The target is a bacterial 2-isopropylmalate synthase, possibly just one domain of it.

Target sequence: MRFTTTVLQARKTATGLPVPPEVIEALGAGKRPPVVVTLDGGYSYRSAVGVMGAQSLIPLSAEHREAAGIAAGDTVEVTIDVDTLPRTVDVPDDLGAALDAAGVRAAFEALSNSRQRALVDPVLQAKTPETRERRVAKAADSLRG

The site is a patch of strands and loops, with small and hydrophobic side chains bordered by arginines. A 63-residue helical minibinder meets it mainly through its third helix.

Starting binder: NEELMKEIREEIKDDGLTEKQLKLIDKKMERVLKEYDDVDDRDDLKIFLDFNIDLLIKEIKSQ

Co-folded model of the target and the binder:
Amino acid sequence: MRFTTTVLQARKTATGLPVPPEVIEALGAGKRPPVVVTLDGGYSYRSAVGVMGAQSLIPLSAEHREAAGIAAGDTVEVTIDVDTLPRTVDVPDDLGAALDAAGVRAAFEALSNSRQRALVDPVLQAKTPETRERRVAKAADSLRG
Amino acid sequence: NEELMKEIREEIKDDGLTEKQLKLIDKKMERVLKEYDDVDDRDDLKIFLDFNIDLLIKEIKSQ
Repeated sequence: MRFTTTVLQARKTATGLPVPPEVIEALGAGKRPPVVVTLDGGYSYRSAVGVMGAQSLIPLSAEHREAAGIAAGDTVEVTIDVDTLPRTVDVPDDLGAALDAAGVRAAFEALSNSRQRALVDPVLQAKTPETRERRVAKAADSLRG
Repeated sequence: NEELMKEIREEIKDDGLTEKQLKLIDKKMERVLKEYDDVDDRDDLKIFLDFNIDLLIKEIKSQ
């Protein structure tokens, strides 16, 4: 999705890219999708859409602003895509089955990659089948409401 | 996240806010941090806080 927006500044030095609501609707990925952002000149970075009142906004850190050569008040052309890479952690079959059986697969997939990996890595690192089974059960239970 | 809240409080220290208003700001920051607990990037999270707090301060000062 491509659109034109003006770099918005909050207090001090915080900047962001307002996203028109029609673009959010067209993405079809909810109100706060993770995105890959491409700016004028081809600079790209990973971020997420946030909501502030009625406005949708993508953060634009000073690092990214400097790399892209843009400033607050500039009108820029922005391309965003839903960030699918690497959105999924490689889930081992036994953990996946336990998540499905507990009805928490959607809850697992809603976690950040960092949180997903925090559940998957202990399972992969288990040195015995008994420890692995316990860690699989614990991971599924932690997502149960 | 406690460190981010301290950074914001330091940034607004000179805005002439009352203790009651500062407590409202703390409560807003806690809500934002809870809502965006799935955001791992510290810079992104700080920017979300900055924009939310800027909006709240503008509302407070318009009263």

All structures and outcomes here are computed predictions, with no experiment behind them. Each round mutates the reference, the best binder so far.

## Round 1

What does I12V/D40P do? It is predicted to be tolerated, without benefit, so the starting design remains the reference. Position 12 gives up a faint contact with target R11, while the loop proline meets target R87 and neighboring residues gain backbone hydrogen bonds to target N113 and R117.

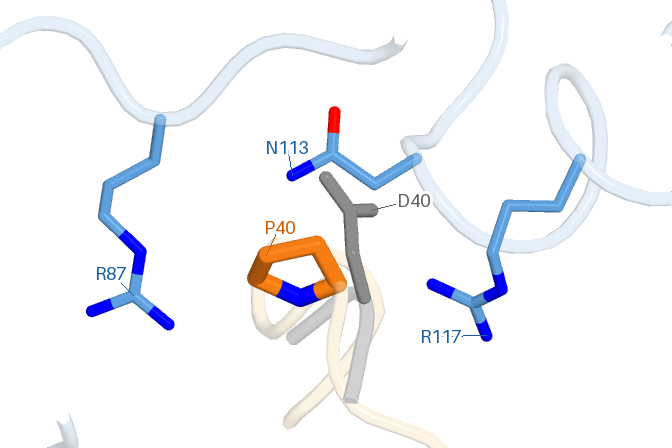
D40P near target R87, N113 and R117, with the old binder laid onto the new pose, the old side chain gray, the new one orange and target residues blue. In every panel, a dashed line is a polar contact in that particular model; some don't hold up in repeat predictions, and the text doesn't count them.

## Round 2

Does D37W make a difference? Predicted binding is essentially unchanged, and the reference stays. This loop aspartate has no lasting target contact, and even tryptophan only grazes target S112 and R115.

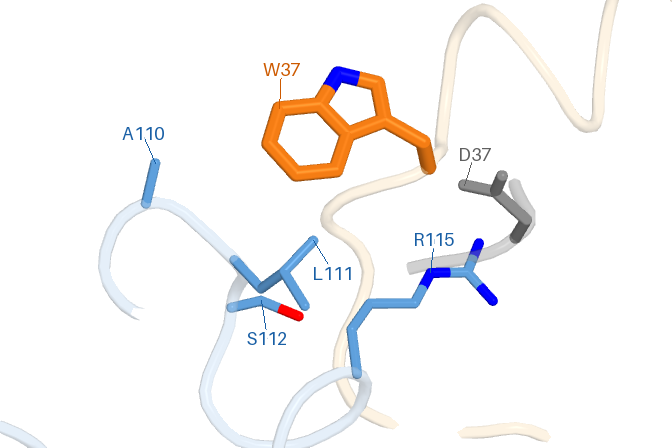
D37W beside target A110, L111, S112 and R115.

## Round 3

How does E11Q/D44L/F51V fare? It is strongly disfavored by the calculation, which cannot place the binder reliably. In the reference, binder E11 touches target K12, binder D44 hydrogen-bonds to target S47, and binder F51 nestles among target L8, A10, M52, L57 and their neighbors. Losing the ring or the hydrogen bond could each be costly.

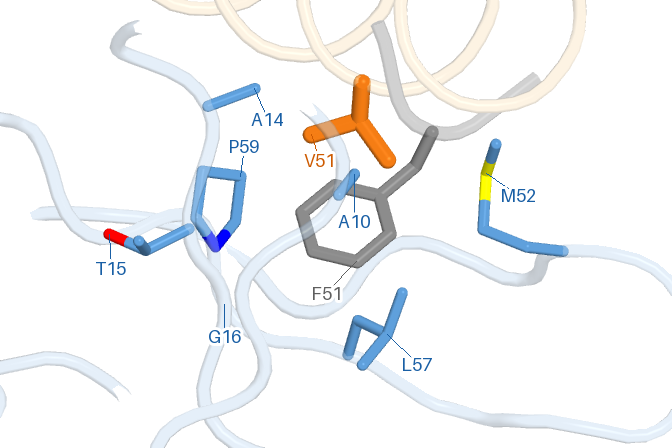
F51V among target A10, A14, M52 and L57.

## Round 4

What about Y36V/I47R/F48M? The set is predicted to be severely damaging, leaving no dependable binding pose. In the reference, binder Y36 hydrogen-bonds to the backbone of target V51, while binder I47 and F48 rest against target P59. Removing aromatic rings and bringing a charge to this hydrophobic surface may both contribute.

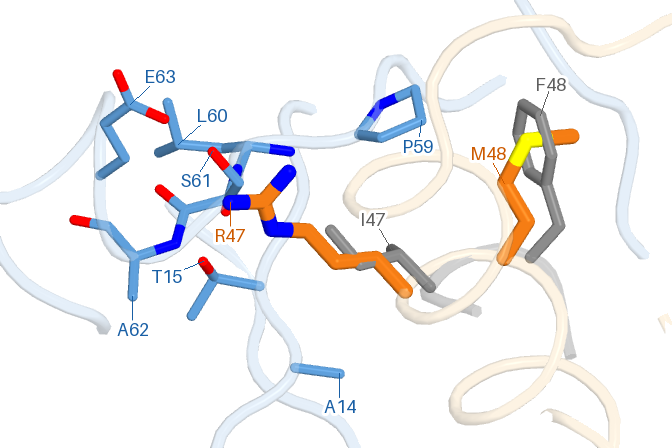
F48M and I47R near target P59, L60 and S61, with the variant laid onto the earlier design's pose.

## Round 5

What follows from D40P/N52A? The pair is predicted to improve binding and becomes the reference. Where the aspartate only brushes target S114, proline lies against target R87, T88 and V89, perhaps stiffening the binder loop. Position 52 still skims target M52, but binder Y36 and L55 now contact that methionine, possibly because alanine leaves room. Neither mutation is tested alone.

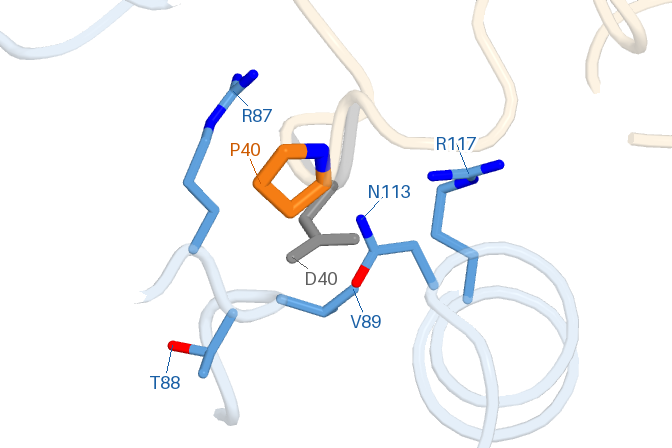
D40P near target R87, T88 and V89, with the old binder laid onto the new pose.

## Round 6

How does the binder respond to Y36F/F48V/D54L? These mutations are predicted to impair binding greatly and are dropped. Phenylalanine lacks tyrosine's hydroxyl, and the hydrogen bond to target V51 disappears. The smaller valine keeps target P59 but loses target V49, G50 and M52, while the leucine at 54 no longer reaches target R11. Any of these losses could matter.

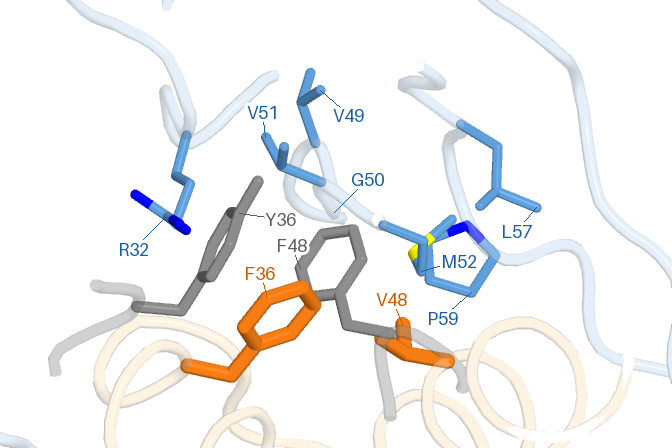
Y36F and F48V with target R32, G50, V51, M52 and P59.

## Round 7

What is the effect of V39L alone? The calculation disfavors it, so valine stays. The backbone hydrogen bond to target R117 gives way to glancing contacts with target A48 and N113. Binder F48 and F51 also lose target V49 and M52, respectively, suggesting that a longer loop side chain shifts the third helix.

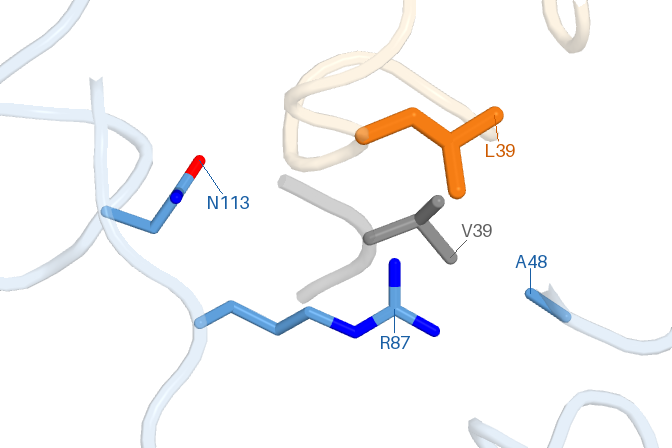
V39L beside target A48, R87 and N113.

## Round 8

Where does D37S/R42P/D50A lead? It is predicted to be advantageous and is carried forward as the reference. Positions 37 and 42 touch the target only lightly before and after, and position 50 loosens its contact with target A14. Binder D54 gains a salt bridge to target R11, while binder E11 leaves target K12. The bridge may help, as may proline near the start of the third helix, but no single mutation can be credited.

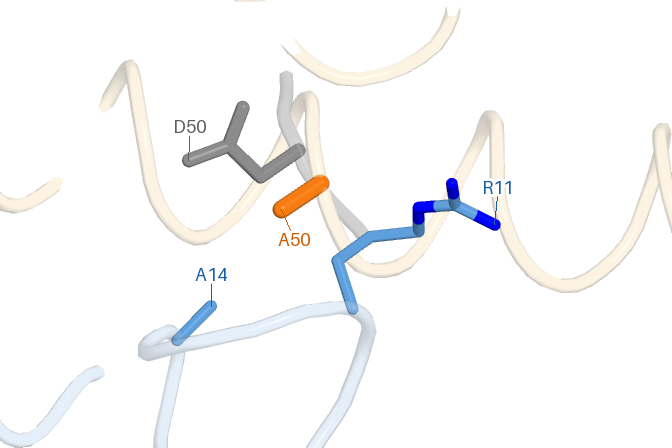
D50A near target R11 and A14.

## Round 9

What happens with P40E/D44L? The pair is strongly disfavored by the calculation and set aside. Position 40 trades target R87 and R117 for hydrogen bonds to target S112 and S114. Leucine at 44 still touches target P59, but its side chain cannot hydrogen-bond to target S47. The new loop contacts apparently do not make up for these losses.

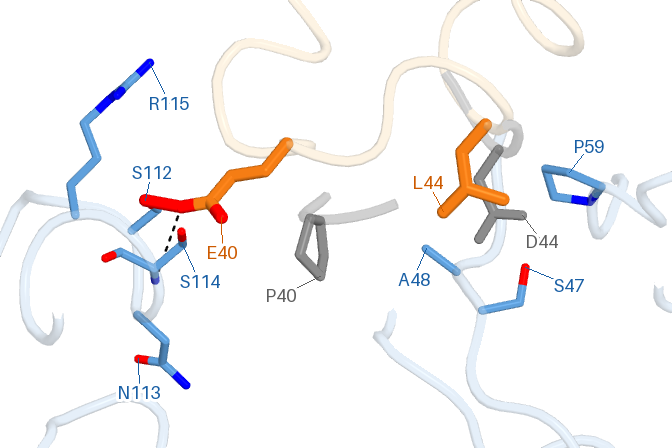
P40E and D44L with target S47, P59, S112 and S114.

## Round 10

How does Y36W/D38W compare with the reference? It is predicted to be highly damaging. Tryptophan at 36 stays against target R32 but loses target G50, M52 and the hydrogen bond to V51. Position 38 exchanges a backbone hydrogen bond to target R87 for contacts with target V89, N113 and R117. The bulk probably displaces the loop, as binder D41 now approaches the like-charged target E63.

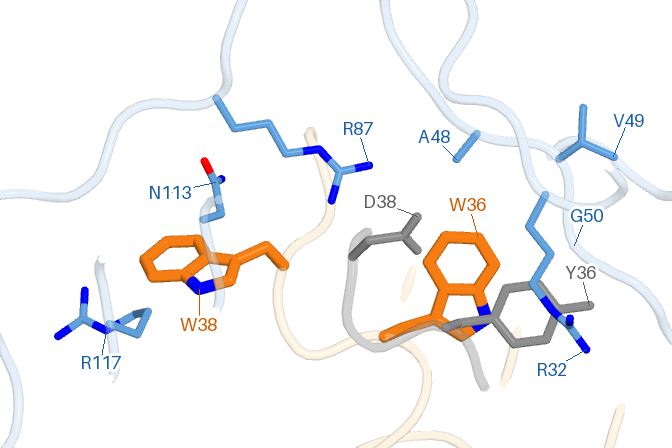
Y36W and D38W among target R32, V49, R87 and R117.

## Round 11

Does N1S change anything? It is favored by the calculation and joins the reference. Neither residue at the binder's N terminus holds a target contact. Binder E35 newly leans against target R32, but the contacts do not explain how this distant mutation helps.

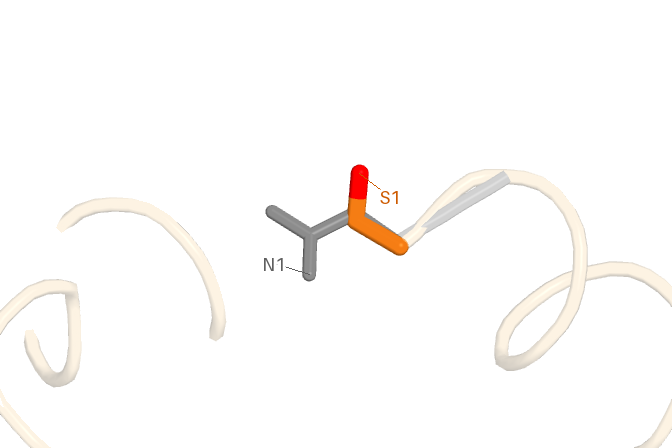
N1S, with no target residue close enough to draw.

## Round 12

What does I12V do by itself? It is predicted to be neutral and is not kept. Both side chains in the first helix only skim target R11, so losing a methyl group probably matters little.

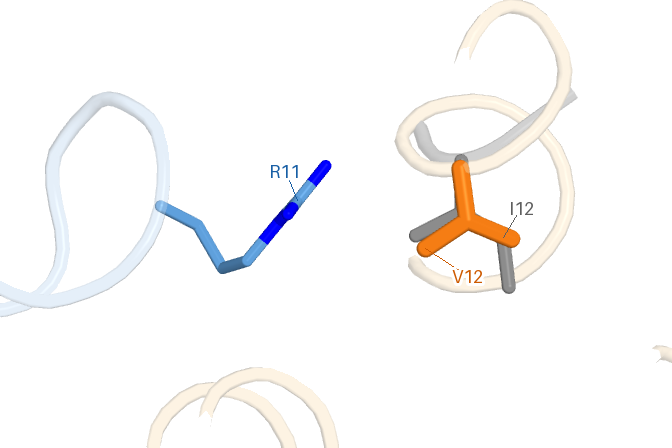
I12V near target R11.

## Round 13

And D44R? This single mutation is predicted to impair binding sharply, so aspartate remains. Contact with target P59 survives, but the hydrogen bond to target S47 goes, and binder I47 and F51 lose target L60 and M52, respectively. A short hydrogen-bond acceptor seems to suit this spot, which also fits the earlier sets containing D44L.

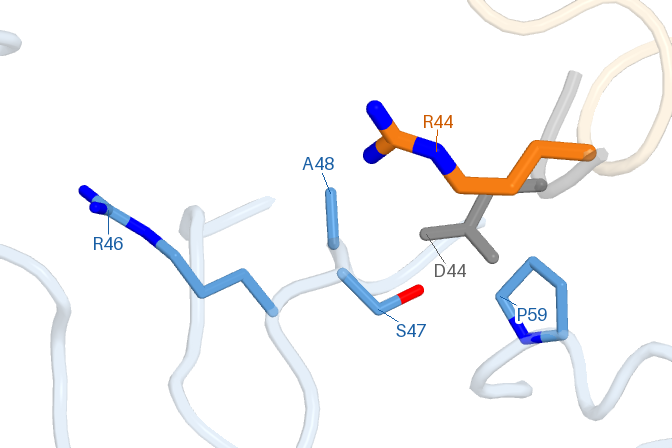
D44R beside target R46, S47, A48 and P59.

## Round 14

What comes of D15K/I47T? The calculation disfavors it heavily. Lysine replaces a salt bridge to target R11 with a like charge, although binder E11 now pairs with that arginine. The smaller, polar threonine retains target P59 but loses target A14, L60 and S61. Repulsion and thinner packing are both plausible causes.

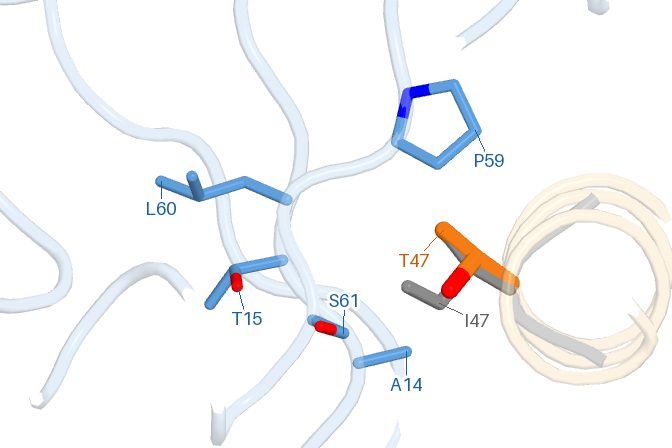
I47T with target A14, P59, L60 and S61.

## Round 15

How does L55I turn out? It is predicted to be tolerated, with no clear gain, and the reference stands. Either isomer rests against target M52, suggesting some freedom in hydrophobic shape here.

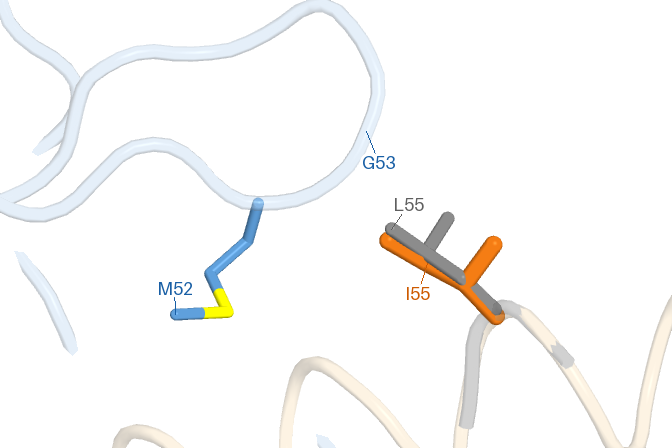
L55I beside target M52 and G53.

## Round 16

What results from D15E/D38E/D44L? The combination is predicted to be very damaging and is discarded. Glutamate at 15 preserves the salt bridge to target R11, but at 38 it loses the bridge to target R87. Leucine at 44 touches target S47 without hydrogen-bonding to it. These missing polar contacts are the likely cost, though their shares cannot be separated.

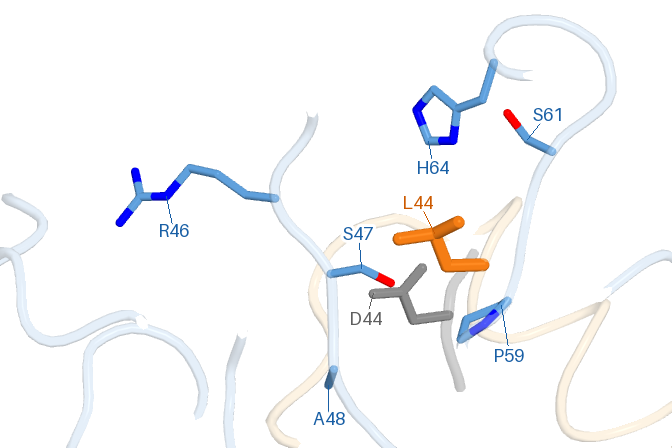
D44L near target S47, P59 and S61.

## The resulting design

The best design carries N1S/D37S/D40P/R42P/D50A/N52A. The calculation favors it by a wide margin over the start and models its interface with confidence.

Final binder: SEELMKEIREEIKDDGLTEKQLKLIDKKMERVLKEYSDVPDPDDLKIFLAFAIDLLIKEIKSQ

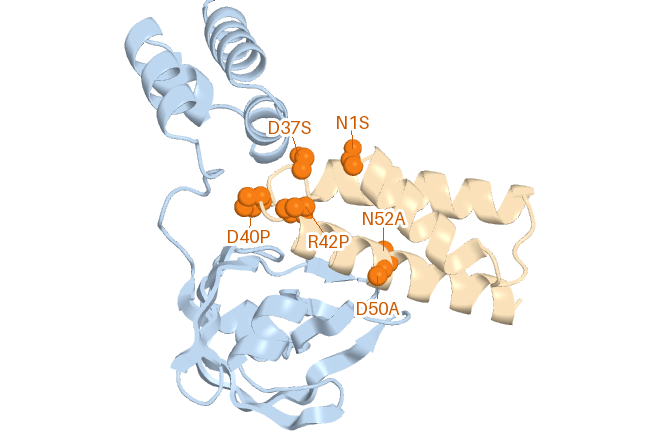
The final complex, with the target pale blue, the binder pale orange and side chains that differ from the start as orange spheres.

What does this target want from a binder? The predictions favor a hydrophobic face on the third helix: isoleucine at 47 and phenylalanine at 48 around target P59, phenylalanine at 51 across the target's strands, and leucine or isoleucine at 55 against target M52. Beside that face, they favor aspartate at 44 for target S47 and tyrosine at 36 for the backbone of target V51.

At the rim, acidic binder residues pair with target arginines: 15 and 54 with R11, 35 with R32, and 38 with R87. The favored binder loop has valine at 39 and proline at 40.

The predictions argue most directly against arginine at 44 and leucine at 39. On the evidence of combined mutations only, they also discourage leucine at 44, shrinking the hydrophobic face, replacing the tyrosine at 36, enlarging position 38, and placing a positive charge beside target R11.